Tuning a nanobody against a SWIB/MDM2 domain

How can a binder cover a patch of greasy, aromatic side chains without stranding the charged and polar groups around it? That is the problem posed by a largely helical site on a SWIB/MDM2 domain-containing protein from Sphingomonadales. The binder is a nanobody, and residues are numbered sequentially along each chain.

Target: MAKQVKVDKTNPDAVHQQIEVSPELAAVVGEGPMARGEVVSKIWDYIRKHKLQAEDDGREIEPDETLAKVVGDKRLSMFQMTAKVNAHIRSPGQEGGGKR

Starting nanobody: QVQLQESGGGTVQPGGSLKLSCSAAPELTFSWFDAGWFRQAPGQEREFVAGINLVDRRTYYADSVKGRFTISRDNAMNAVYLQMNSVKAEDTAVYYCAAIPPGGRLSDEDEYYYWGQGTQVTVSS

Here is the predicted structure of the unmutated complex.
């Protein structure tokens, strides 16, 4: 594995970007700052641990009370969930939620 | 309702090279998923070919393709690739791109929730 120390070049891949999370999202993934990819991984760890995938379609999520504060209380697809989670992520210095 | 789309399939001579691409629809971003390639030859079960993690970019290969195929990803282009080198007749198959939530077992096709339609690769000898 090549080391990743020199990162002066612009990298459009946001997965390693350090980001802040809302208090609601922190209840699911822990407090930031953390890498965006860590938020994604921890969301899925939470979903699996709490068995939040719908029995009839694992692509659908049935939020519990905690996750519902981030994604709403309605059953939704994995794609719809990503948009809702992104609203709770902030770049350092960014006002409000969502992508820059 | 197709969320992933493979391209780059076709006919290639034994020993040749071919690069497959997988694009995701705008509403699905690979930056939320690990990804894999599977293949299915006529009359065979679908089998794992290669997988790649989202965060650490670690790659995994079936023994039959190690050293010949390379999986890669470009999250900015919302794409995943399979570079196929030194192809053999037994590589003839329909190749499928698929997405799996991080933390799942990349070689287990039952853990993948989104699949492409497949692209045919034919190694003609």
């Amino acid at each position: 594995m090549a080391k990743q120390v020199k990162v002066d070049k612009t990298n459009p891949d946001a997965v390693h970007q350090q980001i802040e999370v809302s208090p609601e999202l922190a209840a699911v993934v822990g407090e930031g700052p953390m890498a965006r990819g860590e938020v994604v991984s921890k969301i899925w760890d939470y979903i699996r641990k709490h068995k939040l995938q719908a029995e009839d379609d694992g692509r659908e999520i049935e939020p519990d009370e905690t996750l519902a504060k981030v994604v709403g209380d309605k059953r939704l697809s994995m794609f719809q969930m990503t948009a809702k989670v992104n609203a709770h992520i902030r770049s350092p210095g960014q006002e409000g939620g969502g992508k820059r | 309702q197709v969320q992933l789309q493979e391209s780059g399939g076709g006919t290639v001579q034994p020993g040749g090279s071919l690069k497959l691409s997988c694009s995701a629809a705008p509403e699905l971003t690979f930056s939320w998923f690990d990804a894999g390639w599977f293949r299915q030859a006529p009359g065979q079960e679908r089998e794992f070919v290669a997988g790649i993690n989202l965060v650490d970019r670690r790659t995994y290969y079936a023994d039959s393709v190690k050293g010949r195929f390379t999986i890669s990803r470009d999250n900015a282009m919302n794409a995943v690739y399979l570079q196929m080198n030194s192809v053999k007749a037994e590589d003839t198959a329909v190749y499928y791109c698929a997405a799996i939530p991080p933390g799942g077992r990349l070689s287990d096709e039952d853990e993948y929730y989104y699949w492409g339609q497949g692209t045919q690769v034919t190694v003609s000898s």

All structures and effects here come from computation, not from experiment. Each variant is compared with the parent, the best design up to that point.

1. Q: Is P102V + Y114F expected to enhance or reduce affinity? A: It is expected to enhance it, and both substitutions enter the parent. In CDR3, V102 keeps proline's contact with target W44 and its backbone hydrogen bond to R48, while trading V40 for S41. F114, lacking tyrosine's hydroxyl, still meets target R59, M78 and F79. The pose shifts: binder P101 loses its bond to target R48, but CDR1's W32 and F33 reach target W44, which may explain the gain.

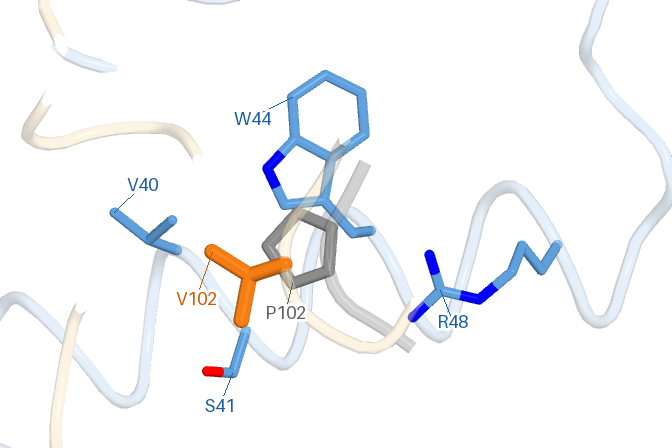
P102V beside target V40, S41, W44 and R48, with the old side chain gray, the new one orange and target residues blue. In every panel, a dashed line is a polar contact in that particular model; a bond that most other predictions lack is treated as absent in the text.

2. Q: How does S31L + L54H + R105P change predicted affinity? A: It probably raises it, and all three are carried forward. In CDR1, serine only grazes target V40, whereas L31 lies against V15 and R36, plausibly burying more nonpolar surface. H54 in CDR2 keeps leucine's contact with target V15, and CDR3 position 105 has no lasting contact either way. Binder F33 also gains target F79, and binder V102 gains V40.

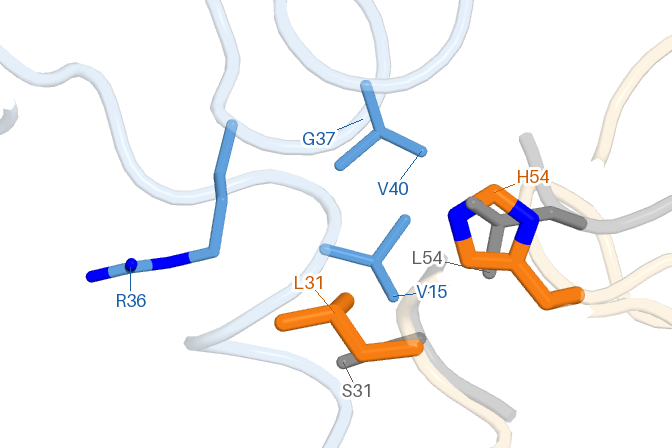
S31L and L54H near target V15, R36, G37 and V40.

3. Q: True or false: relative to the parent, L31F + F114I would favor binding in the model. A: False; it is predicted to disfavor binding. F31 adds target V40 to leucine's contacts, but I114 keeps only target F79, giving up R59 and M78. Binder Y113 also loses its hydrogen bond to target Q53. A branched side chain may cover this patch less well than a flat ring.

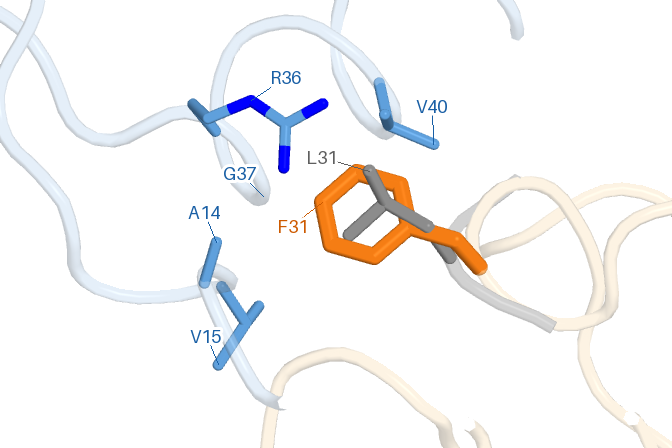
L31F among target A14, V15, R36, G37 and V40.

4. Q: Is L31S + F114Y likely to make the binder stickier? A: No, it is predicted to be far less sticky. Both positions revert to their starting residues. S31 merely brushes target V15 and R36, where leucine sits firmly, while Y114 has the same partners as phenylalanine. The contacts point toward position 31, though a cost from the hydroxyl at 114 cannot be excluded.

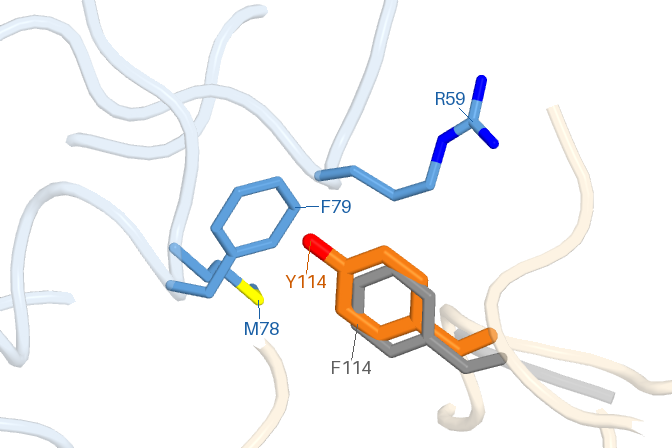
F114Y against target R59, M78 and F79.

5. Q: Could L31I + V55S give the binder a tighter hold? A: Yes, a tighter hold is predicted, and this variant becomes the parent. I31 retains target R36 but releases V15. In CDR2, S55 picks up target V15 and keeps valine's backbone hydrogen bond to H16. Binder H54 now touches target G37 and hydrogen-bonds to S41, so a smaller neighbor may let it settle closer.

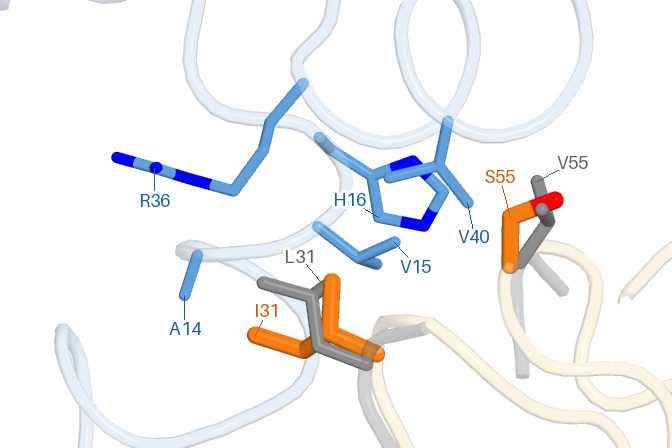
L31I and V55S near target V15, H16, R36 and V40.

6. Q: Is L28P + P101G + G104D expected to enhance or reduce affinity? A: It is expected to reduce it greatly. In the parent, CDR1's L28 rests on target F79, P101 rests on W44 and M78, and CDR3's G104 skims R48. The variant has no reliable pose, so its contacts are unknown. Moving prolines and glycines may disturb the shape of both loops.

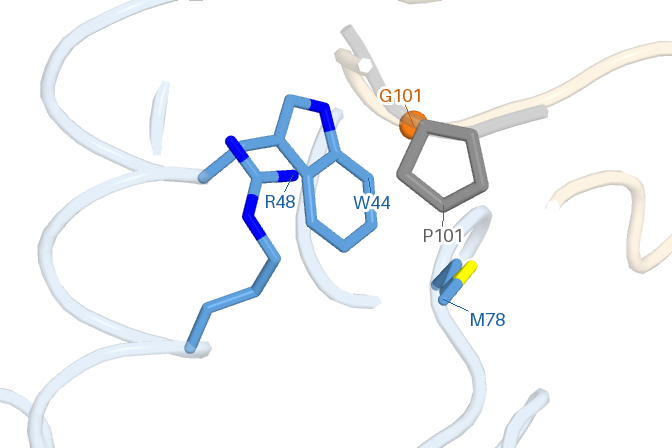
P101G with target W44, R48 and M78.

7. Q: How does L28Y + I31S + F114Y change predicted affinity? A: It probably lowers it sharply. Y28 still meets target F79, and Y114 adds a hydrogen bond to the backbone of target R59, but S31 loses R36. The pose shifts, pulling binder Q3 and E27 off target F79 and bringing binder D56 near the like-charged target D13. The new bond apparently cannot offset these changes.

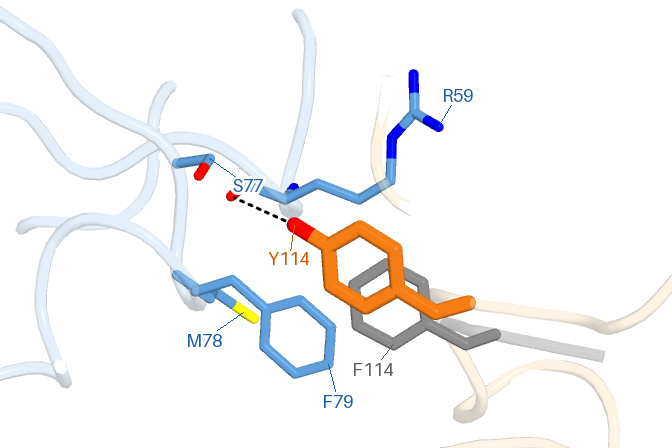
F114Y beside target R59, S77, M78 and F79.

8. Q: True or false: E27Y + P101L would favor binding in the model. A: False; it is predicted to disfavor binding strongly. The parent's E27, in CDR1, leans on target F79, and its P101 on W44 and M78. No dependable pose emerges for the variant. Leucine is greasy too, but lacks the ring with which proline may brace CDR3.

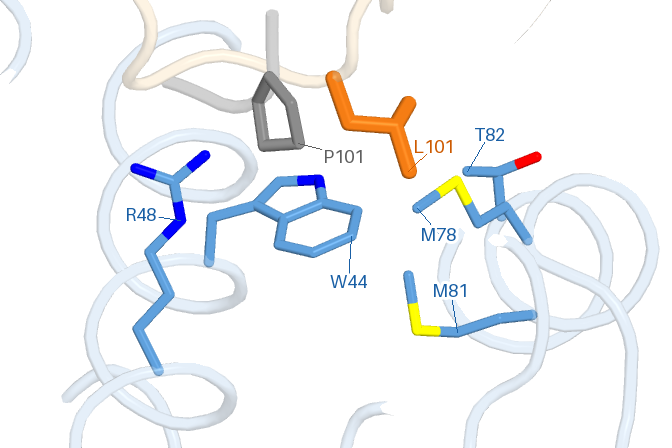
P101L near target W44, R48, M78, M81 and T82.

9. Q: Is E27D + L28Q + V102I likely to make the binder stickier? A: No, it is likely far less sticky in the model. The shorter D27 and polar Q28 both leave target F79, and I102, though larger than valine, loses target W44. The pose shifts, and binder I31 slips off target R36. Uncovering two aromatic side chains is a plausible cause.

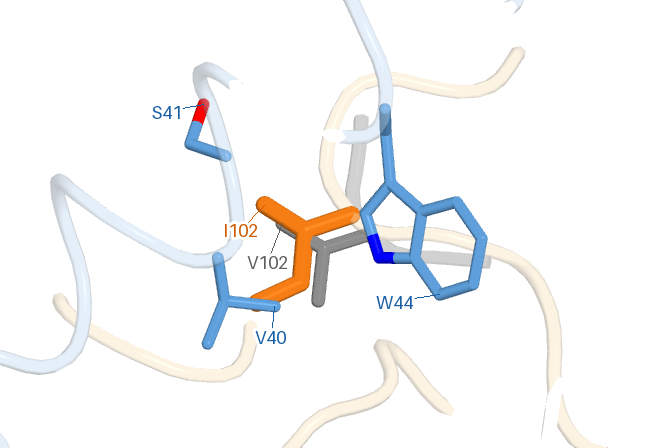
V102I beside target V40, S41 and W44.

10. Q: Could H54L + S55R + P101G give the binder a tighter hold? A: No, a much looser hold is predicted. L54 keeps only target V15, losing G37, V40 and the bond to S41. R55 trades target V15 and the H16 bond for G37 and E38. G101 gains a backbone bond to target R48 but abandons W44 and M78. Any of these losses could matter.

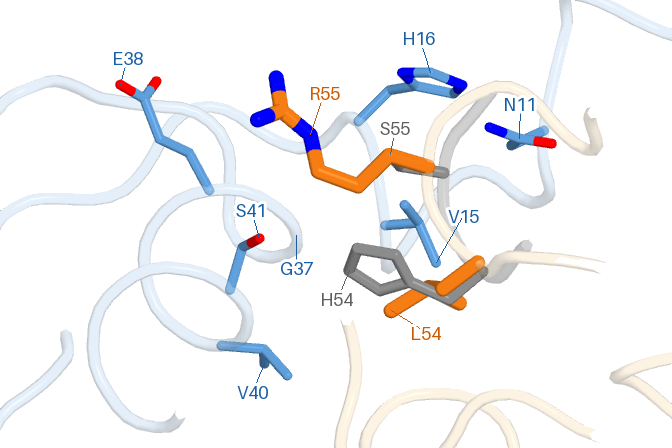
S55R and H54L near target V15, H16, G37, E38, V40 and S41.

11. Q: Is L28F + P101G + V102G expected to enhance or reduce affinity? A: It is expected to reduce it greatly. F28 maintains contact with target F79, but the two glycines hardly reach target W44, and position 102 loses its backbone bond to R48. Removing both side chains probably leaves the tryptophan poorly covered and CDR3 floppier.

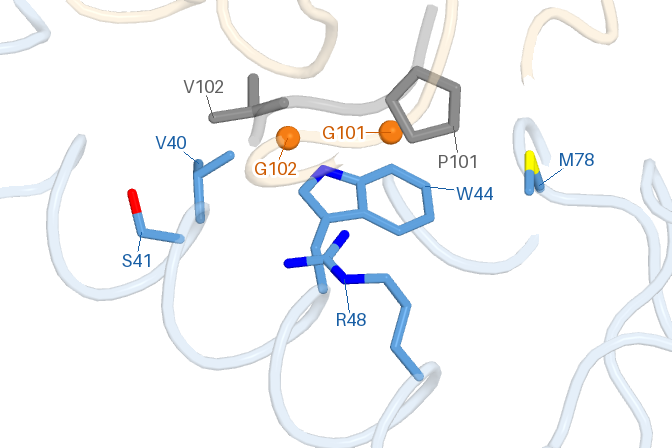
V102G and P101G with target V40, S41, W44, R48 and M78.

12. Q: How does S55F + F114S change predicted affinity? A: It probably lowers it. F55 preserves serine's interactions and spreads over target H16, A35 and G37. S114, however, loses target R59 and M78, and in the shifted pose binder Y113 loses its bond to target Q53. Extra contact in CDR2 seems not to repay the missing ring in CDR3.

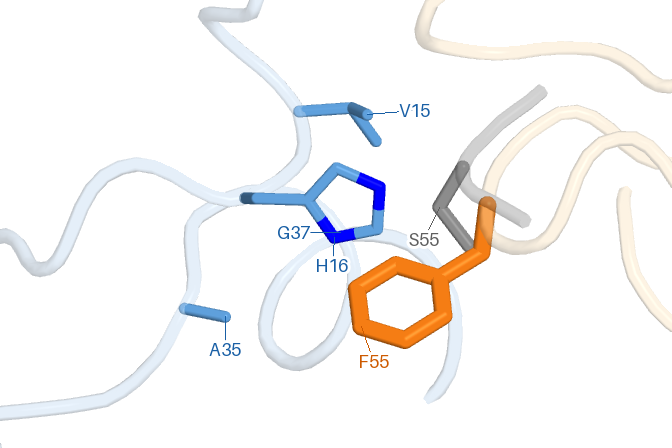
S55F against target V15, H16, A35 and G37.

13. Q: True or false: G103Q + F114D would favor binding in the model. A: False; it is predicted to disfavor binding strongly. Q103 in CDR3 makes only glancing contacts with target S41, D45 and R48, little more than glycine does. D114 leaves target R59 and M78 and scarcely reaches F79. Despite the nearby arginine, this patch seems to need nonpolar surface more than a negative charge.

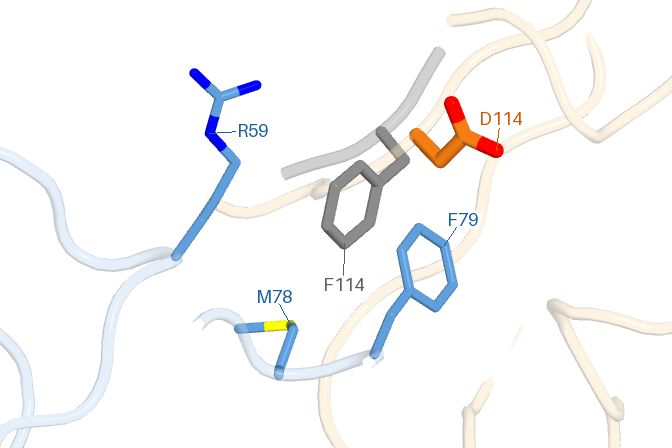
F114D near target R59, M78 and F79.

14. Q: Is P101R + G104K + F114W likely to make the binder stickier? A: No, it is predicted to be far less sticky. Two positive charges enter CDR3 near target R48, and a larger ring replaces the one against target R59, M78 and F79. Repulsion or crowding is conceivable, but without a trustworthy pose neither can be confirmed.

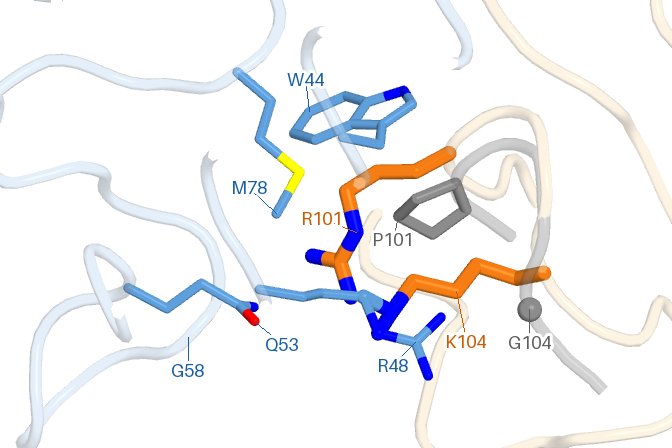
P101R and G104K near target W44, R48, Q53, G58 and M78.

15. Q: Could E27F + I31Y + P101D give the binder a tighter hold? A: No, a far looser hold is expected. Bulky rings replace the residues touching target F79 and R36, and a carboxylate replaces the proline against target W44 and M78. Burying that charge could be costly, but the pose is too uncertain to show a cause.

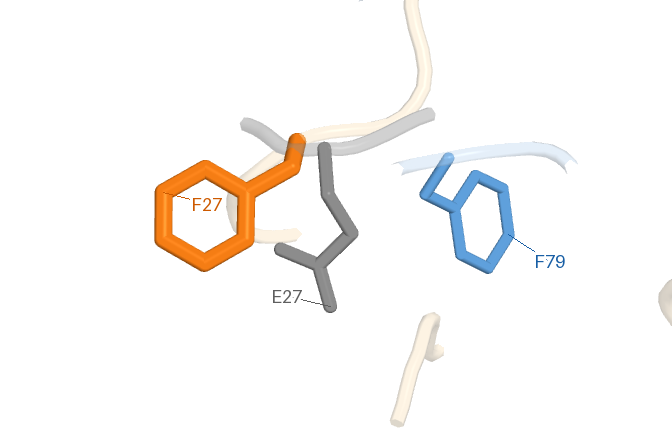
E27F beside target F79, with the variant laid onto the parent's pose.

16. Q: Is P101F + Y113H expected to enhance or reduce affinity? A: It is expected to reduce it greatly. F101 keeps target W44 and M78 and adds Q53, while the shorter H113 in CDR3 loses target G58 and the hydrogen bond to Q53. Binder F33, S55 and V102 also shed contacts, suggesting a poorer fit across the site.

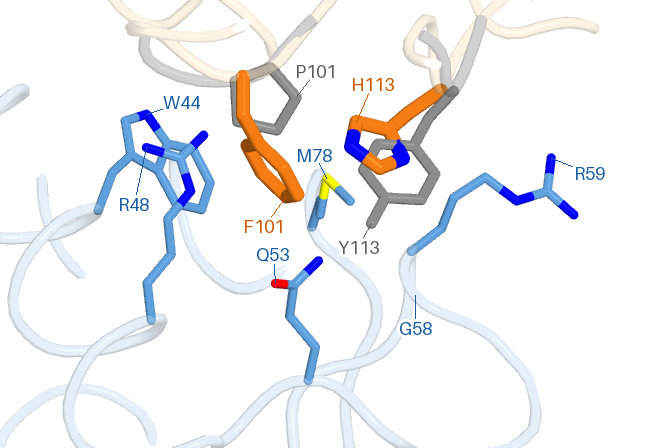
P101F and Y113H among target W44, R48, Q53, G58, R59 and M78.

17. Q: How does L28A + S55N change predicted affinity? A: It probably lowers it sharply. A28 falls short of target F79, which binder Q3 and E27 also leave, although binder P26 moves in. N55 stays against target V15 but loses the backbone bond to H16. Weakening anchors in two loops may account for the drop.

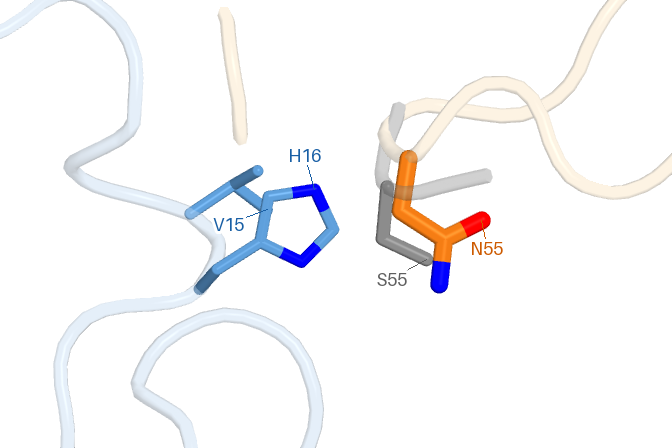
S55N beside target V15 and H16.

18. Q: True or false: S55T + V102P would favor binding in the model. A: False; it is predicted to disfavor binding. T55 keeps the bond to target H16 but loses V15. P102 keeps target W44 and the R48 bond but loses V40 and S41. Binder H54 and P101 gain hydrogen bonds involving backbone atoms, which apparently do not make up for the lost packing.

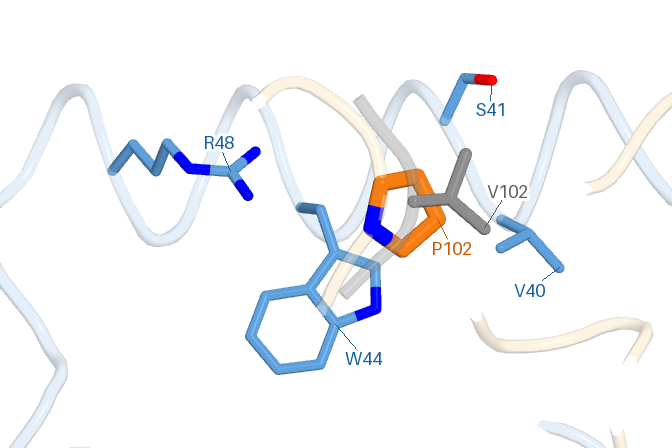
V102P near target V40, S41, W44 and R48.

The best design overall is variant 5, which differs from the start by S31I + L54H + V55S + P102V + R105P + Y114F. It is predicted to bind far better than the starting nanobody, and its interface is modelled with confidence.

Final nanobody: QVQLQESGGGTVQPGGSLKLSCSAAPELTFIWFDAGWFRQAPGQEREFVAGINHSDRRTYYADSVKGRFTISRDNAMNAVYLQMNSVKAEDTAVYYCAAIPVGGPLSDEDEYYFWGQGTQVTVSS

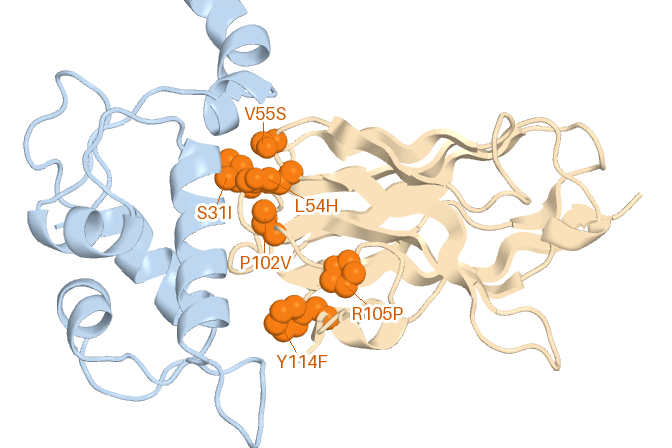
The final complex, with the target pale blue, the binder pale orange and side chains that differ from the start as orange spheres.

What does this target want from a binder? Since substitutions always come in groups, the preferences at single positions are inferences. The predictions favor a nonpolar core in which binder W32, F33, P101 and V102 surround target W44, with W32 also reaching V40, T82 and V85. Target M78 and F79 suit phenylalanine at binder position 114, with binder Q3, E27 and L28 also against F79. At the rim, the predictions favor leucine or isoleucine at binder position 31 against target R36, histidine at 54 bonding to target S41, a small serine at 55 whose backbone bonds to target H16, and tyrosine at 113 bonding to target Q53.

They disfavor every variant that replaces binder P101 or L28, returns position 31 to serine, or puts a small, branched or charged side chain at 114. Added bulk or an extra hydrogen bond is not predicted to help when packing is lost elsewhere.